# Editing a minibinder against ribosomal protein eL18

The target is large ribosomal subunit protein eL18 from Pyrococcus furiosus: MKRTGPTDPNLRRLIRYLRKKSNEYGVKIWKDVAWRLERPRRQRAEVNVSKINRYANDGEMIVVPGSVLGAGKLEKKVIVAAWKFSETARRKIIEAGGEAITIEELIERNPTGSGVRIME

The starting binder has 80 residues: DPVEEARNLVRELLREVRFFKALAEALEDKPYKSDFVILEERLEDVLMYLRDPDPILKQYYYTRELFEGVRDEYIEKISQ

Predicted starting complex, target first:
């Protein structure tokens, strides 16, 4: 078998978990997130909190299949799940009253992904 | 040579990112350093794996926009 995806063991574990949960709950969203995370690092999402502020609705659940960076203002209370957060991004999300959580935690709370938006 | 021109743009951006990473480290500003580390890793991946000018330029413009946002905010922070 030739391995062509990510080499980080933790990321590979997350991708496998996403596919397992997608099959378990009969939903496509976690497979979509997994497919986006399998991209080379240079093709994964990187999103500043300003983009979250501009496009997310207050109280929304967002999944970023990549990294969240800290530039800009975040005034909306949102639950953000991502593979990686800069420390600045995590701080701003929490200061706005939201949560910065792992993708695994998001799935545990919302197994079918209803109302979750993928943001890139 | 279009490939080398595109790679030089990425090298210049990487140099800028590394300057700010080092500045944030010297000022013991761990939160902002983490933003520059993420940007650095992406640019290193671009230089290591991409071989065609259009994909390289696409990553350059994408990452420059992200970097400029973090850079401008950090300059403002340290300048009061």
């Amino acid at each position: 078998m030739k391995r062509t995806g990510p080499t980080d063991p933790n990321l590979r574990r997350l991708i496998r978990y996403l596919r397992k949960k997608s099959n378990e709950y009969g939903v496509k969203i976690w497979k979509d997130v997994a497919w986006r995370l399998e991209r080379p690092r240079r093709q994964r999402a990187e999103v500043n909190v300003s983009k979250i502020n501009r496009y997310a609705n207050d109280g929304e659940m967002i999944v970023v299949p990549g990294s969240v960076l800290g530039a800009g203002k975040l005034e909306k209370k949102v639950i953000v799940a991502a593979w990686k957060f800069s420390e600045t991004a995590r701080r701003k999300i929490i200061e706005a009253g939201g949560e910065a959580i792992t993708i695994e935690e998001l799935i545990e709370r919302n197994p079918t992904g209803s109302g979750v938006r993928i943001m890139e | 040579d279009p490939v080398e021109e595109a790679r030089n743009l990425v090298r210049e951006l990487l140099r800028e990112v590394r300057f700010f990473k080092a500045l944030a480290e010297a000022l013991e500003d761990k939160p902002y350093k983490s933003d520059f580390v993420i940007l650095e890793e992406r640019l290193e991946d671009v230089l290591m794996y991409l071989r065609d000018p259009d994909p390289i330029l696409k990553q350059y413009y994408y990452t420059r926009e992200l970097f400029e946002g973090v850079r401008d905010e950090y300059i403002e922070k340290i300048s009061q």

The target site includes an arginine-rich loop (Arg41 to Arg44), strands bearing Glu46 and Leu69, a loop from Gly70 to Gly72, and the stretch from Lys84 to Lys92. The binder meets it mainly with helices 2 and 3.

All structures and binding effects here are computed, not measured. Each variant edits the parent, the best binder so far, and the parent changes only when edits are carried forward.

## Asparagine in place of Asp35

Is complex formation favoured or disfavoured by this edit? Strongly disfavoured, in the prediction. Binder Asp35 hydrogen-bonds to target Ser86, Thr88 and the Gly70 backbone, whereas the variant cannot be placed reliably. That network probably needs a carboxylate's two acceptor oxygens.

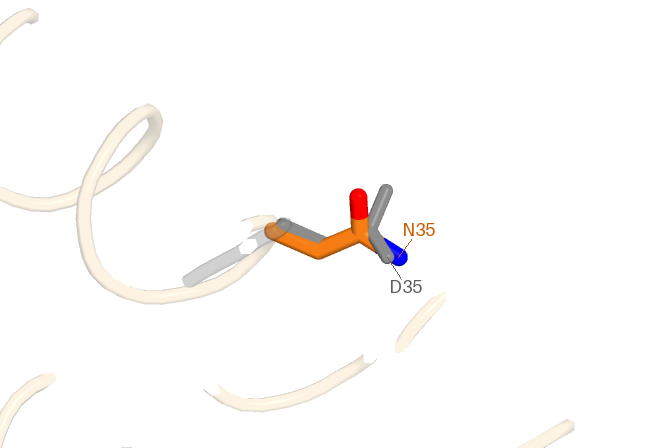
Asparagine (orange) in place of Asp35 (gray), with the parent overlaid on the new pose; target residues, wherever drawn in close-ups, are blue. Each close-up shows one of several predicted models, with close polar atoms joined by dashes; the description keeps to bonds found in a majority of the models.

## Valine in place of Asp35

Will valine let the binder engage the target more strongly? No, predicted binding is far weaker. Valine's side chain cannot make aspartate's hydrogen bonds, which may explain why no dependable arrangement emerges.

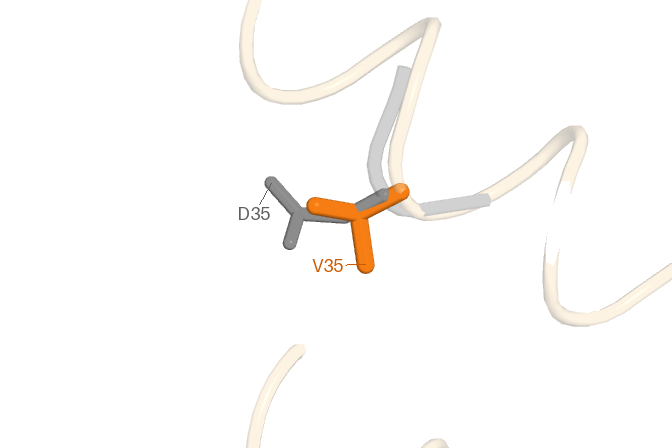
Valine in place of Asp35, with the parent overlaid.

## Histidine in place of Lys30, tyrosine in place of Asp35 and Val70

What do these edits do to affinity? They sharply reduce predicted affinity. In the parent, Lys30 grazes target Glu87 and Val70 rests against target Ala71; the variant's contacts are uncertain. Losing Asp35 could suffice, but the edits are not separated.

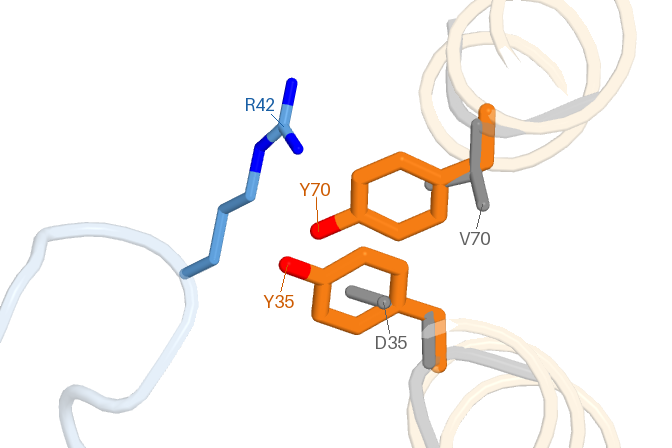
Tyrosines in place of Asp35 and Val70, with the parent overlaid and target Arg42 drawn.

## Lysine in place of Ala26

How would binding shift if the binder took on this lysine? It would be expected to weaken greatly. Binder Ala26, in helix 1, has no lasting target contact, so contacts do not explain why the complex becomes ill-defined.

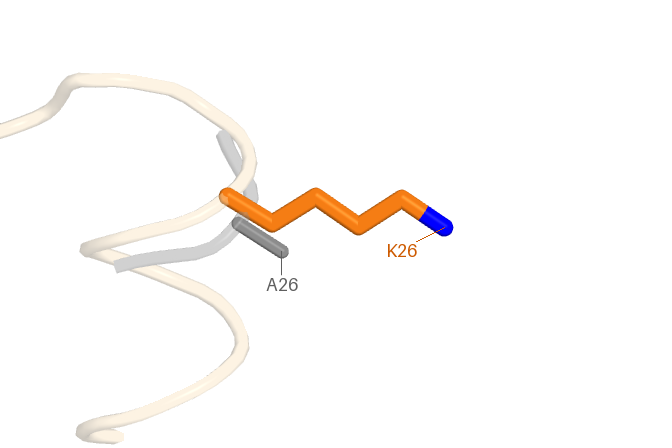
Lysine in place of Ala26.

## Histidine in place of Tyr62

Does this edit improve, impair or maintain binding? It roughly maintains predicted binding. Binder Tyr62 hydrogen-bonds to the backbone of target Glu46, a residue histidine only brushes. Binder Pro31 also leaves target Thr88, but binder Glu41 gains a salt bridge to target Arg41, perhaps compensating.

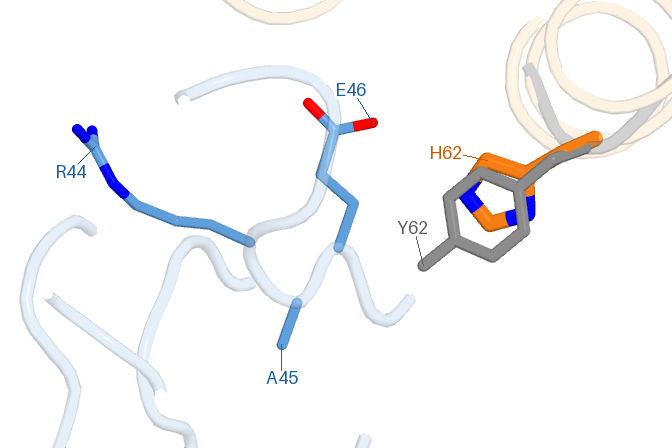
Histidine in place of Tyr62, with target Arg44, Ala45 and Glu46.

## Tryptophan in place of Asp45, aspartate in place of Gln59, phenylalanine in place of Leu66

Is complex formation favoured or disfavoured by this combination? Heavily disfavoured, as modelled. The parent's Asp45 and Gln59 hydrogen-bond to the backbone of target Arg42, Asp45 also pairs with its charge, and Leu66 lies against target Glu46 and Leu69. The variant has no trustworthy placement, and no single edit can be blamed.

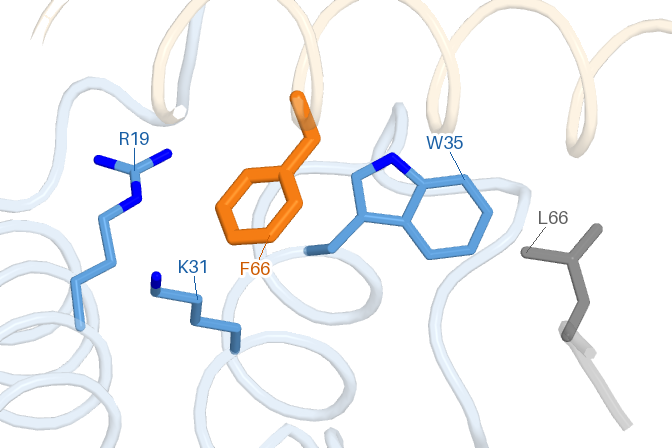
Phenylalanine in place of Leu66, with the parent overlaid and target Arg19, Lys31 and Trp35 drawn.

## Lysine in place of Tyr62

Will lysine here let the binder engage more strongly? No, less strongly, by prediction. It keeps the hydrogen bond to target Glu46's backbone and adds packing there. Despite other new contacts, binder Pro31 loses target Thr88, and binder Ser34 loses target Ser86. Histidine shares the Pro31 loss without penalty, so lysine's charge near the target's arginines may matter more.

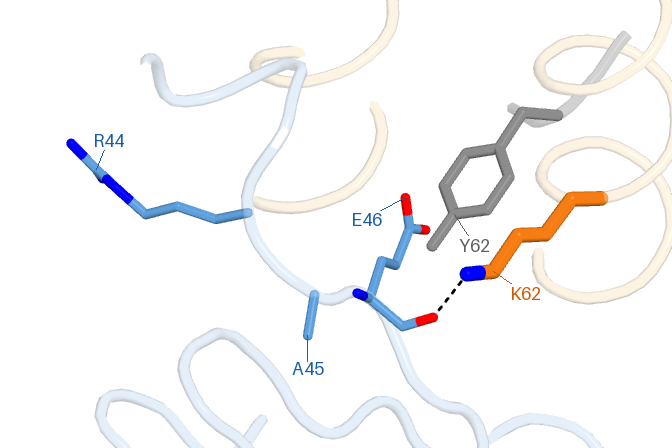
Lysine in place of Tyr62, with target Arg44, Ala45 and Glu46.

## Serine in place of Glu73

What does serine do to affinity? It greatly reduces computed affinity. Binder Glu73 hydrogen-bonds to target Gly72's backbone and forms a salt bridge with target Lys92. The new geometry is uncertain, but short, neutral serine probably cannot fill both roles.

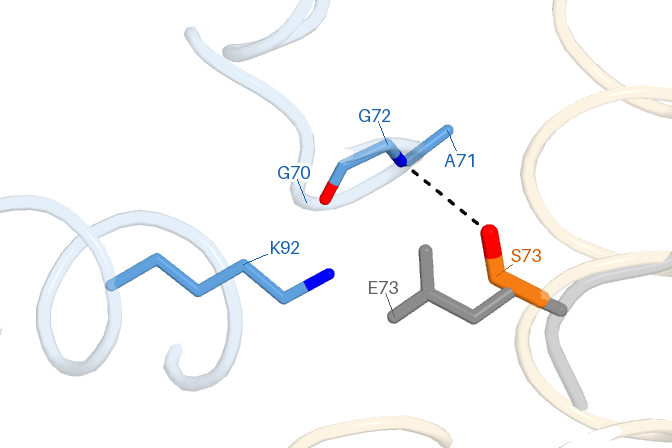
Serine in place of Glu73, with target Gly70, Ala71, Gly72 and Lys92.

## Glutamate in place of Gln59

How would binding shift with glutamate here? It is predicted to weaken severely, leaving no reliable complex. Glutamine can donate a hydrogen bond to target Arg42's backbone and glutamate cannot, which may outweigh any attraction to the basic loop.

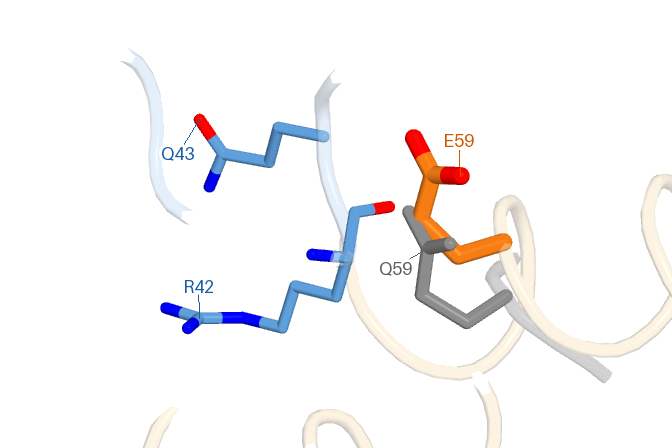
Glutamate in place of Gln59, with target Arg42 and Gln43.

## Tyrosine in place of Ile38

Does this edit improve, impair or maintain binding? It badly impairs modelled binding. Binder Ile38 nestles among target Ser67, Leu69, Lys84 and Ser86. The variant finds no convincing fit, suggesting that the ring is too large.

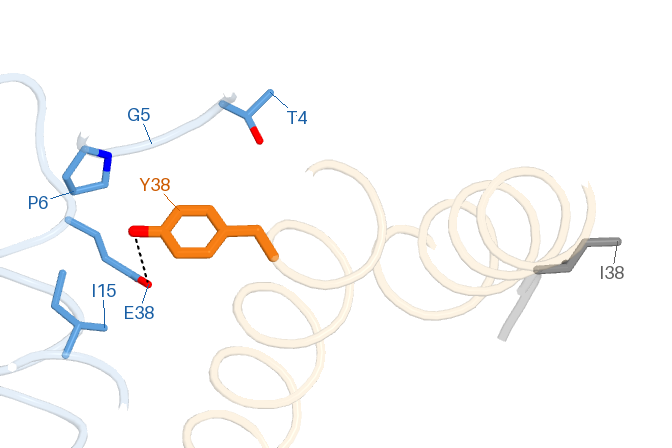
Tyrosine in place of Ile38, with the parent overlaid and target Thr4, Gly5, Pro6, Ile15 and Glu38 drawn.

## Tyrosine in place of Lys30

Is complex formation favoured or disfavoured by this tyrosine? It is predicted to be strongly disfavoured, and the binder's position becomes uncertain. Binder Lys30's glancing contact with target Glu87 does not explain so large an effect.

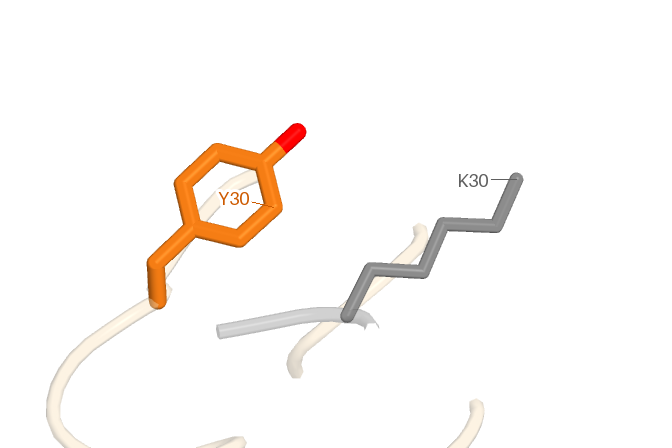
Tyrosine in place of Lys30, with the parent overlaid.

## Aspartate in place of Pro31, phenylalanine in place of Ile38, glutamate in place of Asp45

Will these edits let the binder engage more strongly? No, far less strongly, as computed. They alter residues facing target Thr88, Leu69 and Arg42, respectively, and no clear interface results. The ring at binder position 38 is a suspect, given tyrosine's result there, but is not tested alone.

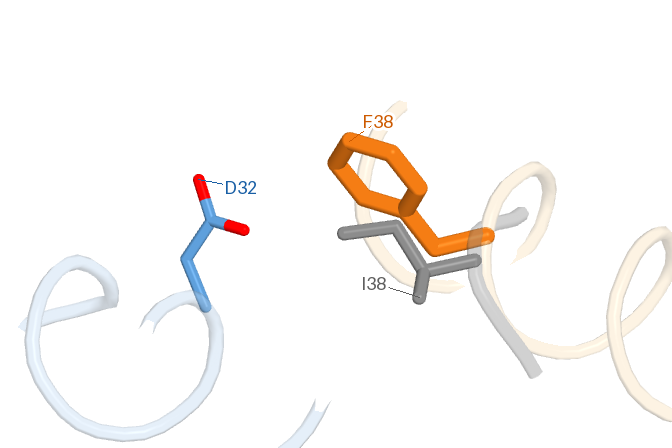
Phenylalanine in place of Ile38, with the parent overlaid and target Asp32 drawn.

## Aspartate in place of Pro31

What does this edit alone do to affinity? It raises predicted affinity and is carried forward. Like proline, aspartate sits against target Glu87 and Thr88 and hydrogen-bonds to Thr88 through its backbone. It adds a salt bridge to target Arg91, the likely source of the gain.

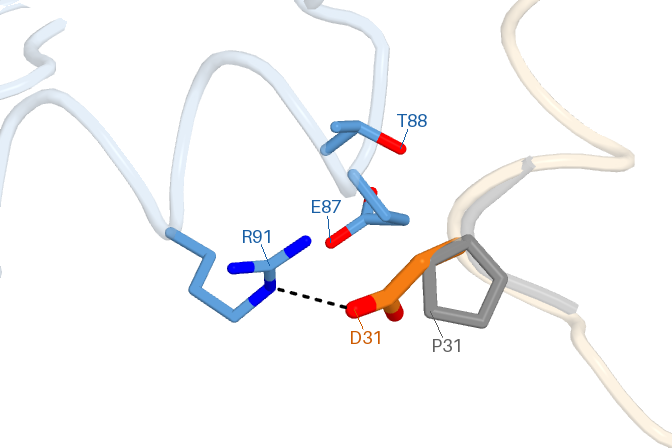
Aspartate in place of Pro31, with target Glu87, Thr88 and Arg91.

## Arginine in place of Val37, alanine in place of Gly69, aspartate in place of Glu73

How would binding shift with these edits? It is expected to strengthen, and all three are carried forward. Binder Asp73 keeps glutamate's links to target Gly72 and Lys92 and adds packing against target Ala71. Binder Ala69 skims target Asn48 as well as Ala71, position 37 still lacks a steady contact, and binder Leu66 loses target Leu69. The shorter acid may fit more snugly, but the credit belongs to the set.

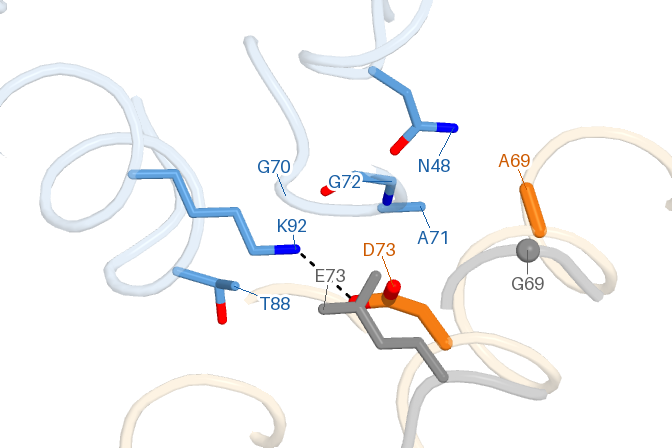
Aspartate in place of Glu73 and alanine in place of Gly69, with target Asn48, Ala71, Gly72 and Lys92.

## Aspartate in place of Leu50

Does this edit improve, impair or maintain binding? It improves predicted binding and is carried forward. This binder loop residue still lies against target Arg42 and now forms a salt bridge with it. A polar side chain plausibly suits these charged surroundings better than leucine.

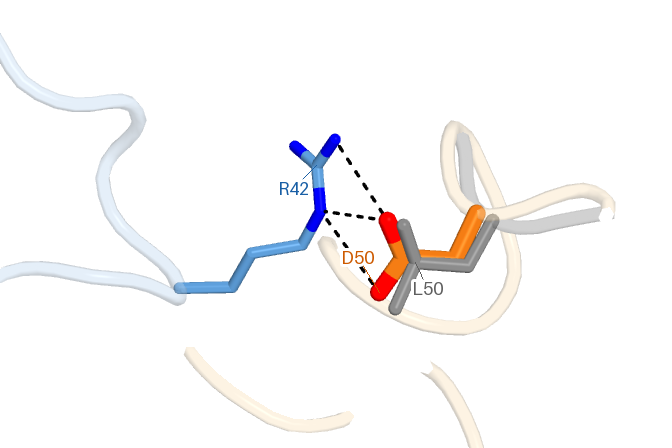
Aspartate in place of Leu50, with target Arg42.

## Lysine in place of Asp31

Is complex formation favoured or disfavoured by this charge reversal? Disfavoured, in the prediction. Lysine retains the contacts with target Glu87 and Thr88, but the salt bridge to target Arg91 gives way to neighbouring positive charges, which probably repel. Binder Ser34 also loses its packing against target Glu87.

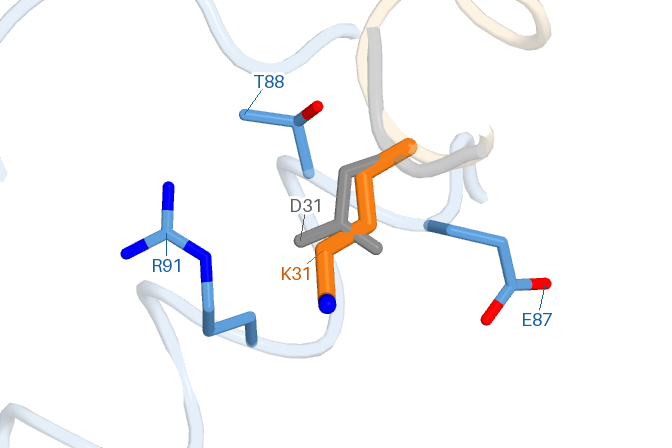
Lysine in place of Asp31, with target Glu87, Thr88 and Arg91.

## Asparagine in place of Asp50

Will asparagine let the binder engage more strongly? No, about as strongly, as modelled, so the parent keeps Asp50. Asparagine loses both the packing and the salt bridge with target Arg42, while binder Tyr49 and Asp45 settle against target Arg42 and Arg41, respectively. Either these contacts compensate, or removing leucine matters more than adding charge.

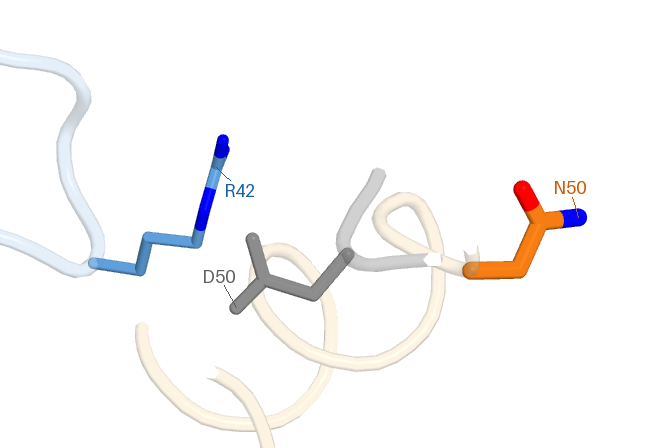
Asparagine in place of Asp50, with target Arg42.

## The resulting binder and its site

The best design, predicted to bind far better than the start, carries Asp31, Arg37, Asp50, Ala69 and Asp73: DPVEEARNLVRELLREVRFFKALAEALEDKDYKSDFRILEERLEDVLMYDRDPDPILKQYYYTRELFEAVRDDYIEKISQ

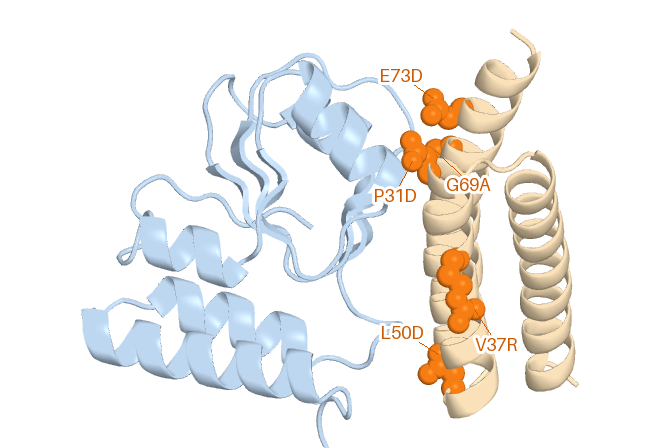
The final complex, with the target pale blue, the binder pale orange and edited side chains as orange spheres.

The predictions favour a binder centred on Asp35, hydrogen-bonding to target Gly70, Ser86 and Thr88, and a compact hydrophobic Ile38. Around these, they favour acids at binder positions 31 and 73, facing target Arg91 and Lys92. Near target Arg42, they favour glutamine at binder position 59 and a polar residue at 50; Asp45 also grips this arginine, though it is never edited alone. Binder position 62 accepts tyrosine or histidine.

They argue against replacing binder Asp35, and against aromatic bulk at 38, glutamate at 59, serine at 73, tyrosine at 30, and lysine at 26, 31 or 62.